# Reading an Interface Through Side-Chain Changes: A Binder Against a Pathogenicity Locus Protein

The target is a bacterial protein annotated as Pathogenicity locus; the chain used here may be one domain of it. The binder is a small helical protein of 88 residues.

Target sequence: MNNLKEYGKRQKQENSSGSQDLQTVPGIGKRIAQHLNAIGIYCVDDLKGRDPEELYSMDCIQKGFTEDRCELYVFRCAVYYAEHEEHDPEKLKWWYWKDKE

Starting binder sequence: QVNYDEVFNQAMDLIAEGEDEEENEKKFKKLAKKIKKLSKKELKKLEKDVKDPEKFMRKNYGDEADKYLNSDMAKEVKKEIKKEIKKQ

Here is the predicted structure of the unmutated complex.
């Protein structure tokens, strides 16, 4: 998993060598990993204790526009993933975290 | 009566999970039955709701998107939704 080639992330990868790469998280691809890097999230451990709504707001603010709401659903899934050692398989599907009717 | 959120989740399971072909066929048959039970309003909502995630995933994964998206299944799911909308 070497797609953590963001300039700042690559330089800091050694300091976080015990932490999982963000792209191991279901729903985090290259683009979403870059969005998280831009707001200071570089590895799975960085997601622990974070509020997905706040992460989404931070990303939208730093970009200056409202990002696709699916990013929020991915952030919800990612925080859940990071905060649990064992996972419900249904909760690892990022679309599970869509706003409910 | 069927639960809309359950139908949406099952549609996305087919579009975004990359299961083997036999499992996808079984899931599609179950989904098709549930789609027929949705109201016209719910069907139109479902048609919209499955498009945004597909577009999002292509941006998110870039060249690797086809590892996660089943484009043939996405096409079949959308076709089934449109078919049912026309019936109602």
């Amino acid at each position: 998993m070497n797609n953590l080639k963001e300039y700042g992330k690559r330089q800091k990868q050694e300091n976080s060598s015990g932490s999982q790469d963000l792209q191991t998280v279901p729903g985090i691809g290259k683009r979403i990993a870059q969005h998280l890097n831009a707001i200071g999230i570089y590895c799975v451990d960085d997601l622990k204790g974070r509020d997905p709504e706040e992460l989404y707001s931070m990303d939208c603010i730093q970009k200056g526009f409202t990002e696709d709401r699916c990013e929020l659903y991915v952030f919800r899934c990612a925080v859940y993933y990071a905060e649990h050692e064992e996972h419900d398989p249904e909760k690892l599907k990022w679309w599970y975290w869509k706003d409910k009717e | 009566q069927v639960n809309y959120d359950e139908v949406f989740n099952q549609a996305m399971d087919l579009i975004a999970e990359g299961e083997d072909e036999e499992e996808n066929e079984k899931k599609f048959k179950k989904l098709a039955k549930k789609i027929k039970k949705l109201s016209k309003k719910e069907l139109k909502k479902l048609e919209k709701d499955v498009k945004d995630p597909e577009k999002f995933m292509r941006k998110n994964y870039g060249d690797e998107a086809d590892k996660y998206l089943n484009s043939d299944m996405a096409k079949e799911v959308k076709k089934e939704i449109k078919k049912e909308i026309k019936k109602q």

The site has two neighboring parts. One combines the target's Gly27-Ile28-Gly29 loop and the helix start after it with a helical face around Asp68, Cys70, Glu71, Val74 and Trp94. The other is the target's tail, from Lys93 to Glu101, rich in aromatic and charged residues. The binder's helix 3 covers the first and its helix 1 runs along the second.

Nobody has measured binding here: the structures and the effects described are all computed by a prediction model. Each round tests two changes on the baseline, the best design so far.

## 1. Binder positions 52 and 61

Claim: the variant with p.Asp52Arg and p.Tyr61Trp is a better binder than the baseline. Agree or disagree?

Result: Disagree; it is predicted to bind far worse, and the baseline stays. Both residues are in helix 3. Asp52 hardly meets the target, while Tyr61 lies against the target's Gly27 and Gly29. The model finds no reliable placement for the variant, so its new contacts can't be read. Tryptophan's extra bulk may be hard to fit at the loop, but the pair doesn't separate the two effects.

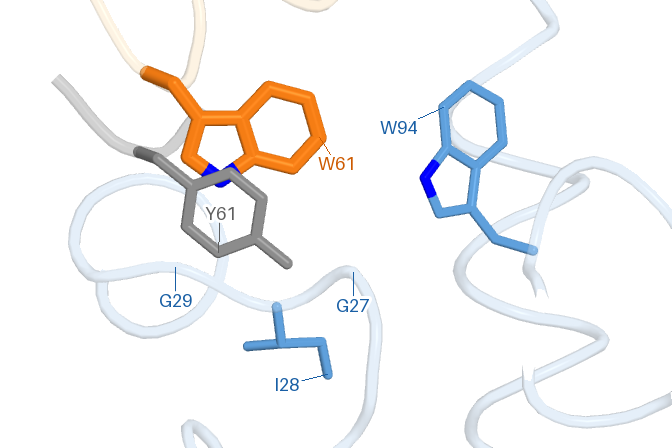
Close-up of p.Tyr61Trp near the target's Gly27, Ile28, Gly29 and Trp94, with the old side chain gray, the new one orange and target residues blue. These views use one predicted model apiece and draw its polar contacts as dashes; the text goes by what most predictions agree on, which may be fewer bonds.

## 2. Binder positions 13 and 56

I am working through a panel of designs and would appreciate your view: do p.Asp13Phe and p.Phe56Tyr make the binder stick better to the target?

Result: No, the modelled binding is much worse, and neither change is kept. In helix 1, Asp13 forms a salt bridge with the target's Lys93 and a hydrogen bond to Trp95. In helix 3, Phe56 is packed among Ile32, Asp68, Cys70, Glu71, Val74 and Trp94. The variant has no trustworthy pose. Phenylalanine can't replace the charge at 13, which probably costs something; the tyrosine's share is unknown.

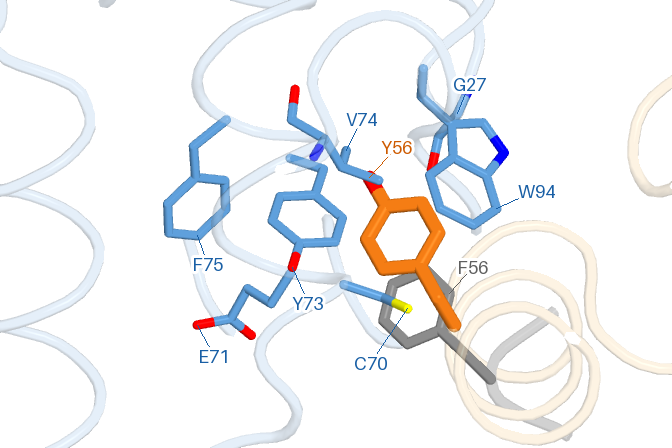
Close-up of p.Phe56Tyr, the variant laid onto the earlier design's pose, with target residues including Cys70, Glu71, Val74 and Trp94.

## 3. Binder positions 17 and 52

Do p.Glu17Gln and p.Asp52Arg undermine what the baseline already does well against the target?

Result: No, they build on it: binding is predicted to improve, and both changes carry forward. Gln17, in the loop after helix 1, gives up a salt bridge with the target's Lys93 but stays against Trp95. Arg52 gains a salt bridge with Asp68 and rests on Cys70. A positive charge plausibly suits Asp68 better than the former aspartate did, though the gain belongs to the pair.

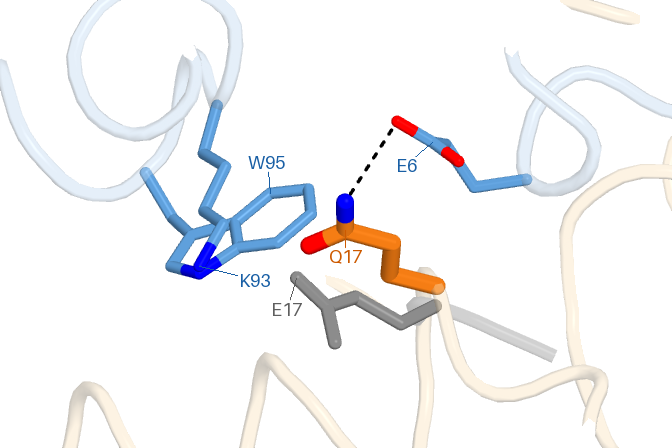
Close-up of p.Glu17Gln with the target's Glu6, Lys93 and Trp95.

## 4. Binder positions 56 and 60

Tell me whether p.Phe56Leu and p.Asn60Gly affect how the binder binds the target.

Result: They seem to: predicted binding weakens greatly, and the baseline stands. Phe56 holds its place among the hydrophobic residues and Trp94. The Asn60 side chain hydrogen-bonds to the target backbone at Gly27, Gly29 and Ile32. No dependable pose emerges for the variant. Glycine has no side chain to make those bonds, and leucine is smaller and not aromatic; either loss could contribute.

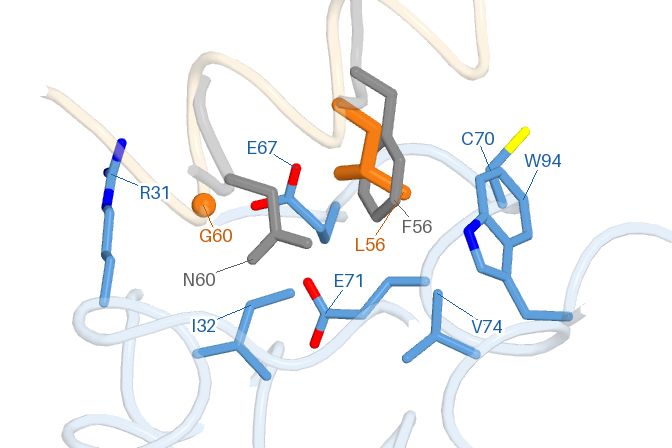
Close-up of p.Phe56Leu and p.Asn60Gly with target residues including Arg31, Ile32, Cys70, Glu71 and Trp94.

## 5. Binder positions 17 and 53

Claim: the variant with p.Gln17Glu and p.Pro53Asn is a better binder than the baseline. Agree or disagree?

Result: Disagree; it is expected to be about equal, so the baseline keeps Gln17 and Pro53. Glu17 recovers the salt bridge with the target's Lys93 but loses its packing on Trp95. At 53, in helix 3, asparagine touches Trp94 just as proline does. The small trade at 17 is consistent with a level result.

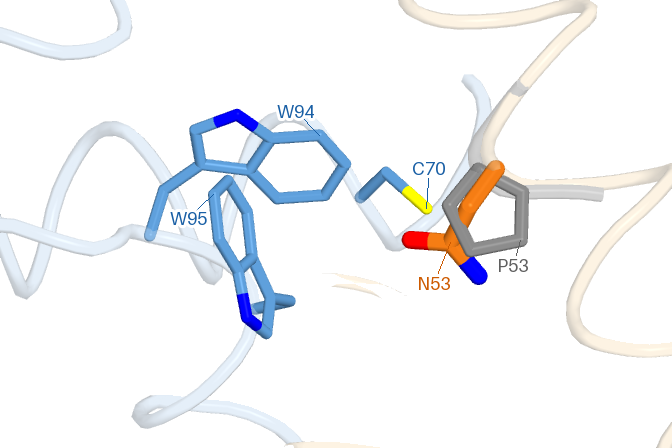
Close-up of p.Pro53Asn with the target's Cys70, Trp94 and Trp95.

## 6. Binder positions 9 and 52

Another pair from the panel: do p.Asn9Ile and p.Arg52Tyr make the binder stick better to the target?

Result: No, predicted binding stays roughly where it was, and neither change is adopted. In helix 1, Asn9 packs on the target's Tyr96 and hydrogen-bonds to Lys98; Ile9 drops that bond and packs on Trp95 and Tyr96. Tyr52 loses the salt bridge with Asp68 and finds no steady partner. Ile9 may offset that loss, or Arg52 may matter less than its contacts suggest.

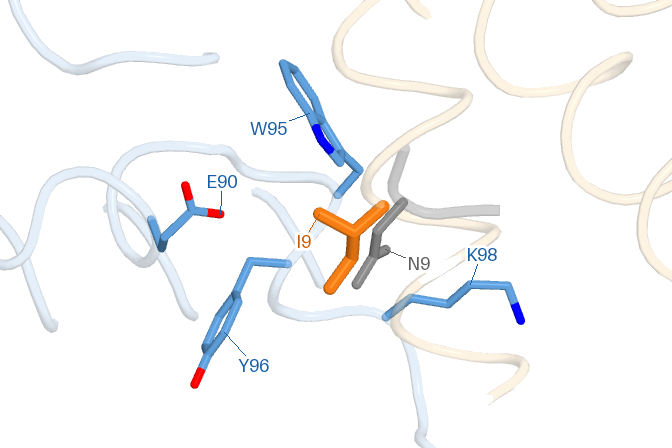
Close-up of p.Asn9Ile with the target's Glu90, Trp95, Tyr96 and Lys98.

## 7. Binder positions 5 and 53

Do p.Asp5Gln and p.Pro53Ala undermine what the baseline already does well?

Result: No, they build on it: the model predicts better binding, and both changes join the baseline. Gln5, near the start of helix 1, only grazes the target's tail, and Ala53 lightly meets Cys70 and Trp94. The pose shifts: Phe8 gains Trp95, while Lys45 loses a salt bridge with Glu101 and Asn60 loses its bonds to Gly27 and Gly29. Removing a negative charge near the acidic Asp99 and Glu101 may help.

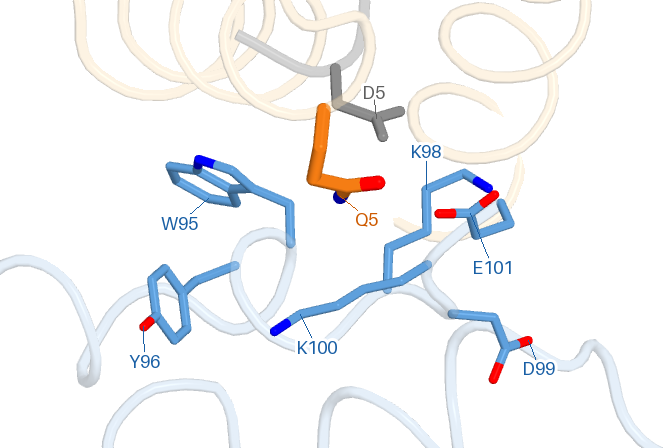
Close-up of p.Asp5Gln with target residues from Trp95 to Glu101.

## 8. Binder positions 9 and 59

Tell me whether p.Asn9Phe and p.Lys59Asp affect how the binder binds the target.

Result: They seem to: binding is predicted to weaken severely, and the baseline is unchanged. Phe9 gains packing on the target's Glu90, Lys93, Trp95 and Tyr96, where Asn9 made only light contact. In helix 3, Asp59 loses the salt bridge that Lys59 forms with Glu67. Placing a negative charge near that glutamate is a likely penalty, but Phe9 isn't cleared.

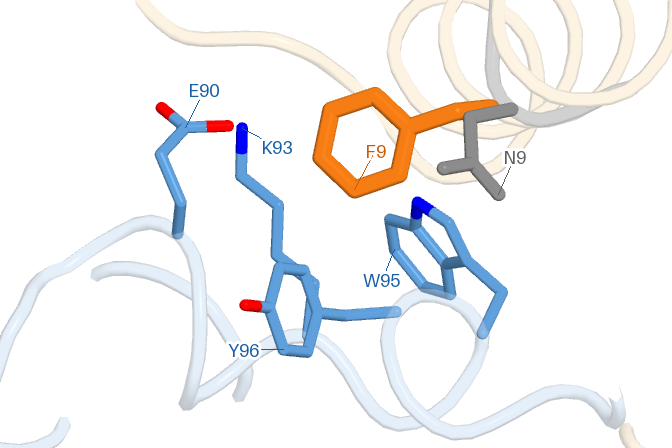
Close-up of p.Asn9Phe with the target's Glu90, Lys93, Trp95 and Tyr96.

## 9. Binder positions 8 and 61

Claim: the variant with p.Phe8Arg and p.Tyr61Phe is a better binder than the baseline. Agree or disagree?

Result: Disagree; it is predicted to bind worse, and the baseline holds. In helix 1, Phe8 packs on the target's Trp95 and Lys98. Arg8 swaps the Trp95 packing for a hydrogen bond to that residue's backbone, and puts positive charge beside Lys98. Phe61 still packs on the glycine loop but, lacking a hydroxyl, loses the bond to Gly27's backbone. Both losses are plausible causes.

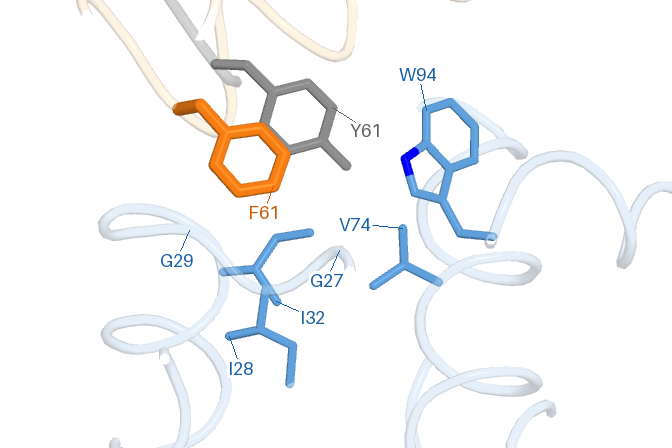
Close-up of p.Tyr61Phe with target residues including Gly27, Ile28, Gly29 and Ile32.

## 10. Binder positions 56 and 59

Next in the panel: do p.Phe56Gly and p.Lys59Val make the binder stick better to the target?

Result: No, they make modelled binding far worse, and the baseline remains. Phe56 fills space between the target's Ile32, Cys70, Val74 and Trp94, and Lys59 pairs with Glu67. The variant's pose is too uncertain to interpret. Glycine removes the whole aromatic side chain, probably a serious loss, while valine can't keep the charge pairing.

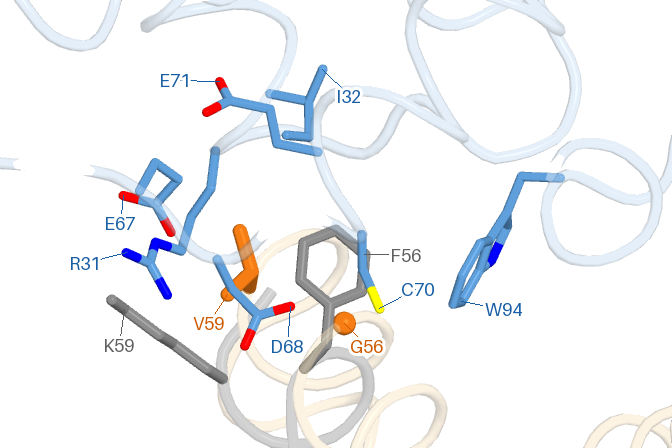
Close-up of p.Phe56Gly and p.Lys59Val with target residues including Ile32, Glu67, Cys70 and Trp94.

## 11. Binder positions 13 and 56

Do p.Asp13Ser and p.Phe56Tyr undermine what the baseline already does well?

Result: Yes, they undermine it, with a large predicted loss; the baseline stays. Ser13 keeps a hydrogen bond to the target's Lys93 but loses the salt bridge and the bond to Trp95. Tyr56 retains most of the packing but not Ile32. Losing the charge at 13 and adding a polar group at 56 may both hurt.

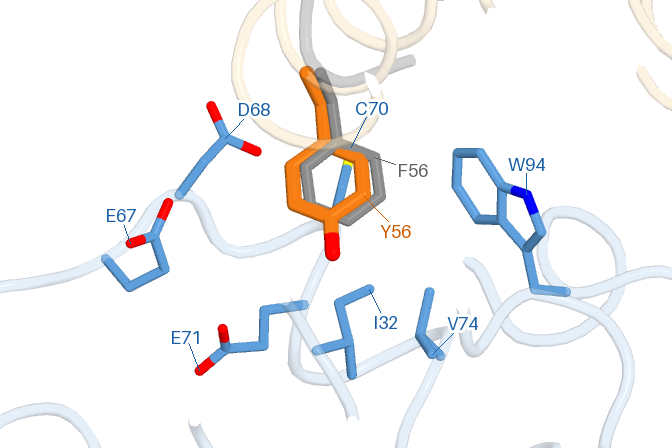
Close-up of p.Phe56Tyr with target residues including Ile32, Asp68, Cys70, Val74 and Trp94.

## 12. Binder positions 8 and 16

Tell me whether p.Phe8Leu and p.Ala16Ile affect how the binder binds the target.

Result: They seem to: predicted binding drops sharply, and neither change is retained. Leu8 still meets the target's Lys98 but no longer Trp95, perhaps because it is smaller and not aromatic. Ile16, also in helix 1, packs on Trp95 as Ala16 does. Elsewhere, Asp49 loses its salt bridge with Lys98.

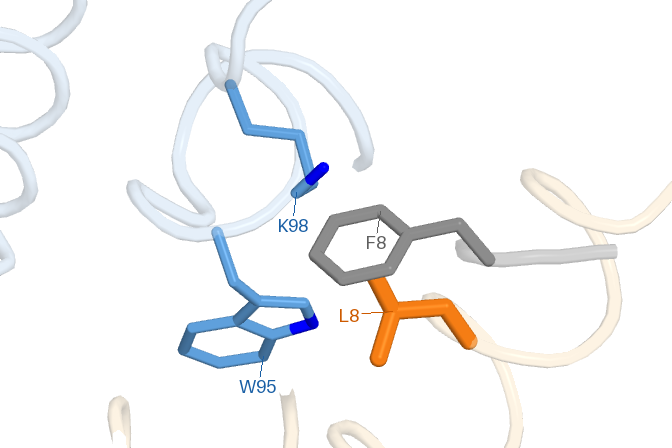
Close-up of p.Phe8Leu with the target's Trp95 and Lys98.

## 13. Binder positions 9 and 17

Claim: the variant with p.Asn9Tyr and p.Gln17Tyr is a better binder than the baseline. Agree or disagree?

Result: Disagree; the model expects worse binding, and the baseline is kept. Tyr9 packs more firmly on the target's Trp95 and Tyr96, and Tyr17 adds Lys93 to its contact with Trp95. Asn60 even gains bonds to the backbone of Gly27 and Gly29. The contacts don't explain the loss.

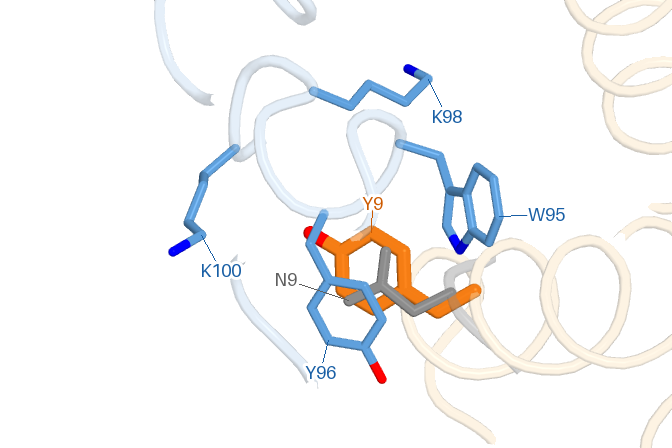
Close-up of p.Asn9Tyr with the target's Trp95, Tyr96, Lys98 and Lys100.

## 14. Binder positions 9 and 56

One more from the panel: do p.Asn9Met and p.Phe56Leu make the binder stick better to the target?

Result: No, binding is predicted to be much worse, and the baseline survives. Met9 packs on the target's Trp95 and Tyr96. Leu56 keeps Cys70, Glu71 and Trp94 but loses Ile32, Asp68 and Val74. The smaller side chain probably fills this pocket less well, though Met9 may share the blame.

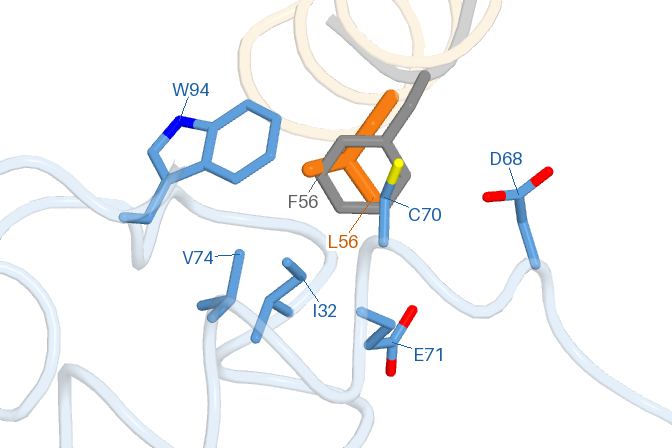
Close-up of p.Phe56Leu with target residues including Ile32, Asp68, Cys70, Val74 and Trp94.

## 15. Binder positions 12 and 61

Do p.Met12Leu and p.Tyr61Phe undermine what the baseline already does well?

Result: Yes, they undermine it badly, by prediction, and the baseline stays put. In helix 1, Leu12 packs on the target's Trp95 just as Met12 does. Phe61 contacts the glycine loop without the hydrogen bond to Gly27's backbone. That missing bond is a plausible factor, but seems a modest explanation for so large a drop.

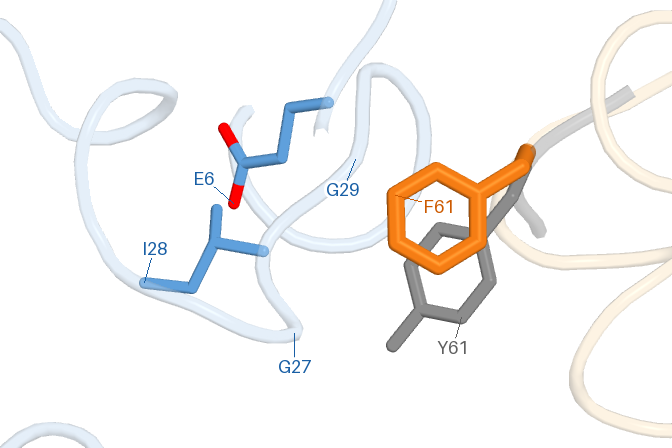
Close-up of p.Tyr61Phe, the old binder laid onto the new pose, with the target's Glu6, Gly27, Ile28 and Gly29.

## 16. Binder positions 5 and 17

Tell me whether p.Gln5Asn and p.Gln17Glu affect how the binder binds the target.

Result: They seem to: predicted binding improves, and both changes enter the baseline. Asn5 packs on the target's Lys100 and hydrogen-bonds to the backbone of Glu101. Glu17 regains the salt bridge with Lys93, this time while still packing on Trp95. Asp13 also picks up Tyr96. Opposite charges at 17 and Lys93 likely help, but the pair shares the credit.

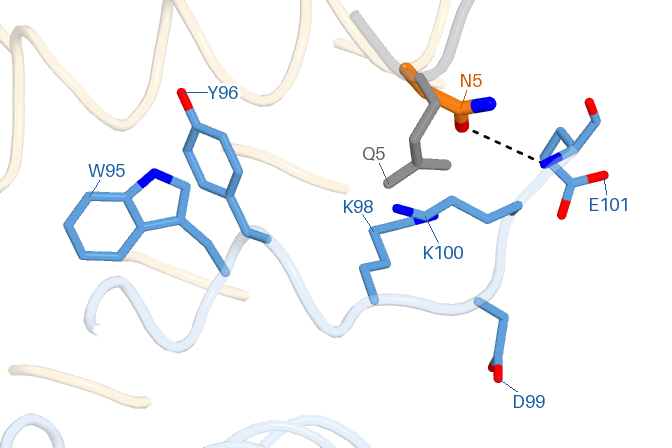
Close-up of p.Gln5Asn with target residues from Trp95 to Glu101.

## The best design and what this target wants

The last baseline is the overall best, predicted to bind far better than the start. It differs by p.Asp5Asn, p.Asp52Arg and p.Pro53Ala; position 17 is glutamate again.

Final binder sequence: QVNYNEVFNQAMDLIAEGEDEEENEKKFKKLAKKIKKLSKKELKKLEKDVKRAEKFMRKNYGDEADKYLNSDMAKEVKKEIKKEIKKQ

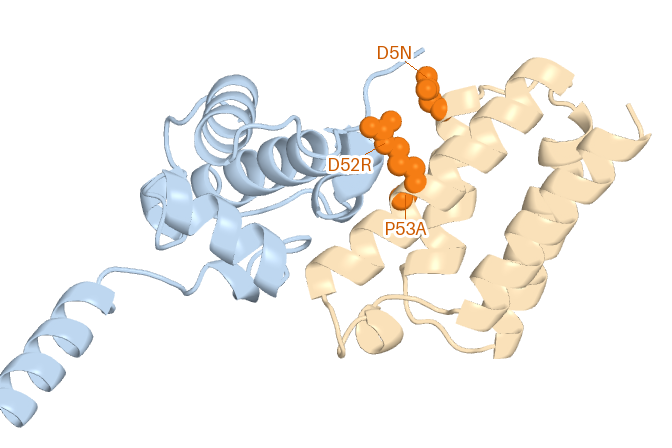
The whole final complex, target pale blue and binder pale orange, with side chains that differ from the start as orange spheres.

At the helical face, the predictions favor phenylalanine at binder position 56: tyrosine, leucine and glycine all appear only in pairs that fare far worse. They also favor Tyr61, which joins aromatic packing to a hydrogen bond at the glycine loop, and Asn60, whose side chain bonds to the target's backbone. None of these was tested alone.

Along the tail, they favor an aromatic Phe8 against Trp95, and acidic Asp13 near Lys93. Glu17 can also pair with Lys93, but glutamine there is tolerated. A small polar residue at 5 looks better than aspartate near the target's acidic tail end.

Arg52 suits Asp68 on charge, yet tyrosine in its place came out level in a pair, so its value is uncertain. Ala53 is part of a successful pair, without separate proof.

The predictions advise against trimming Phe56, losing the charge at 13 or placing acid near Glu67. They also warn against equating more contact with better binding: larger side chains at position 9 pack more, but no pair containing one beats its baseline.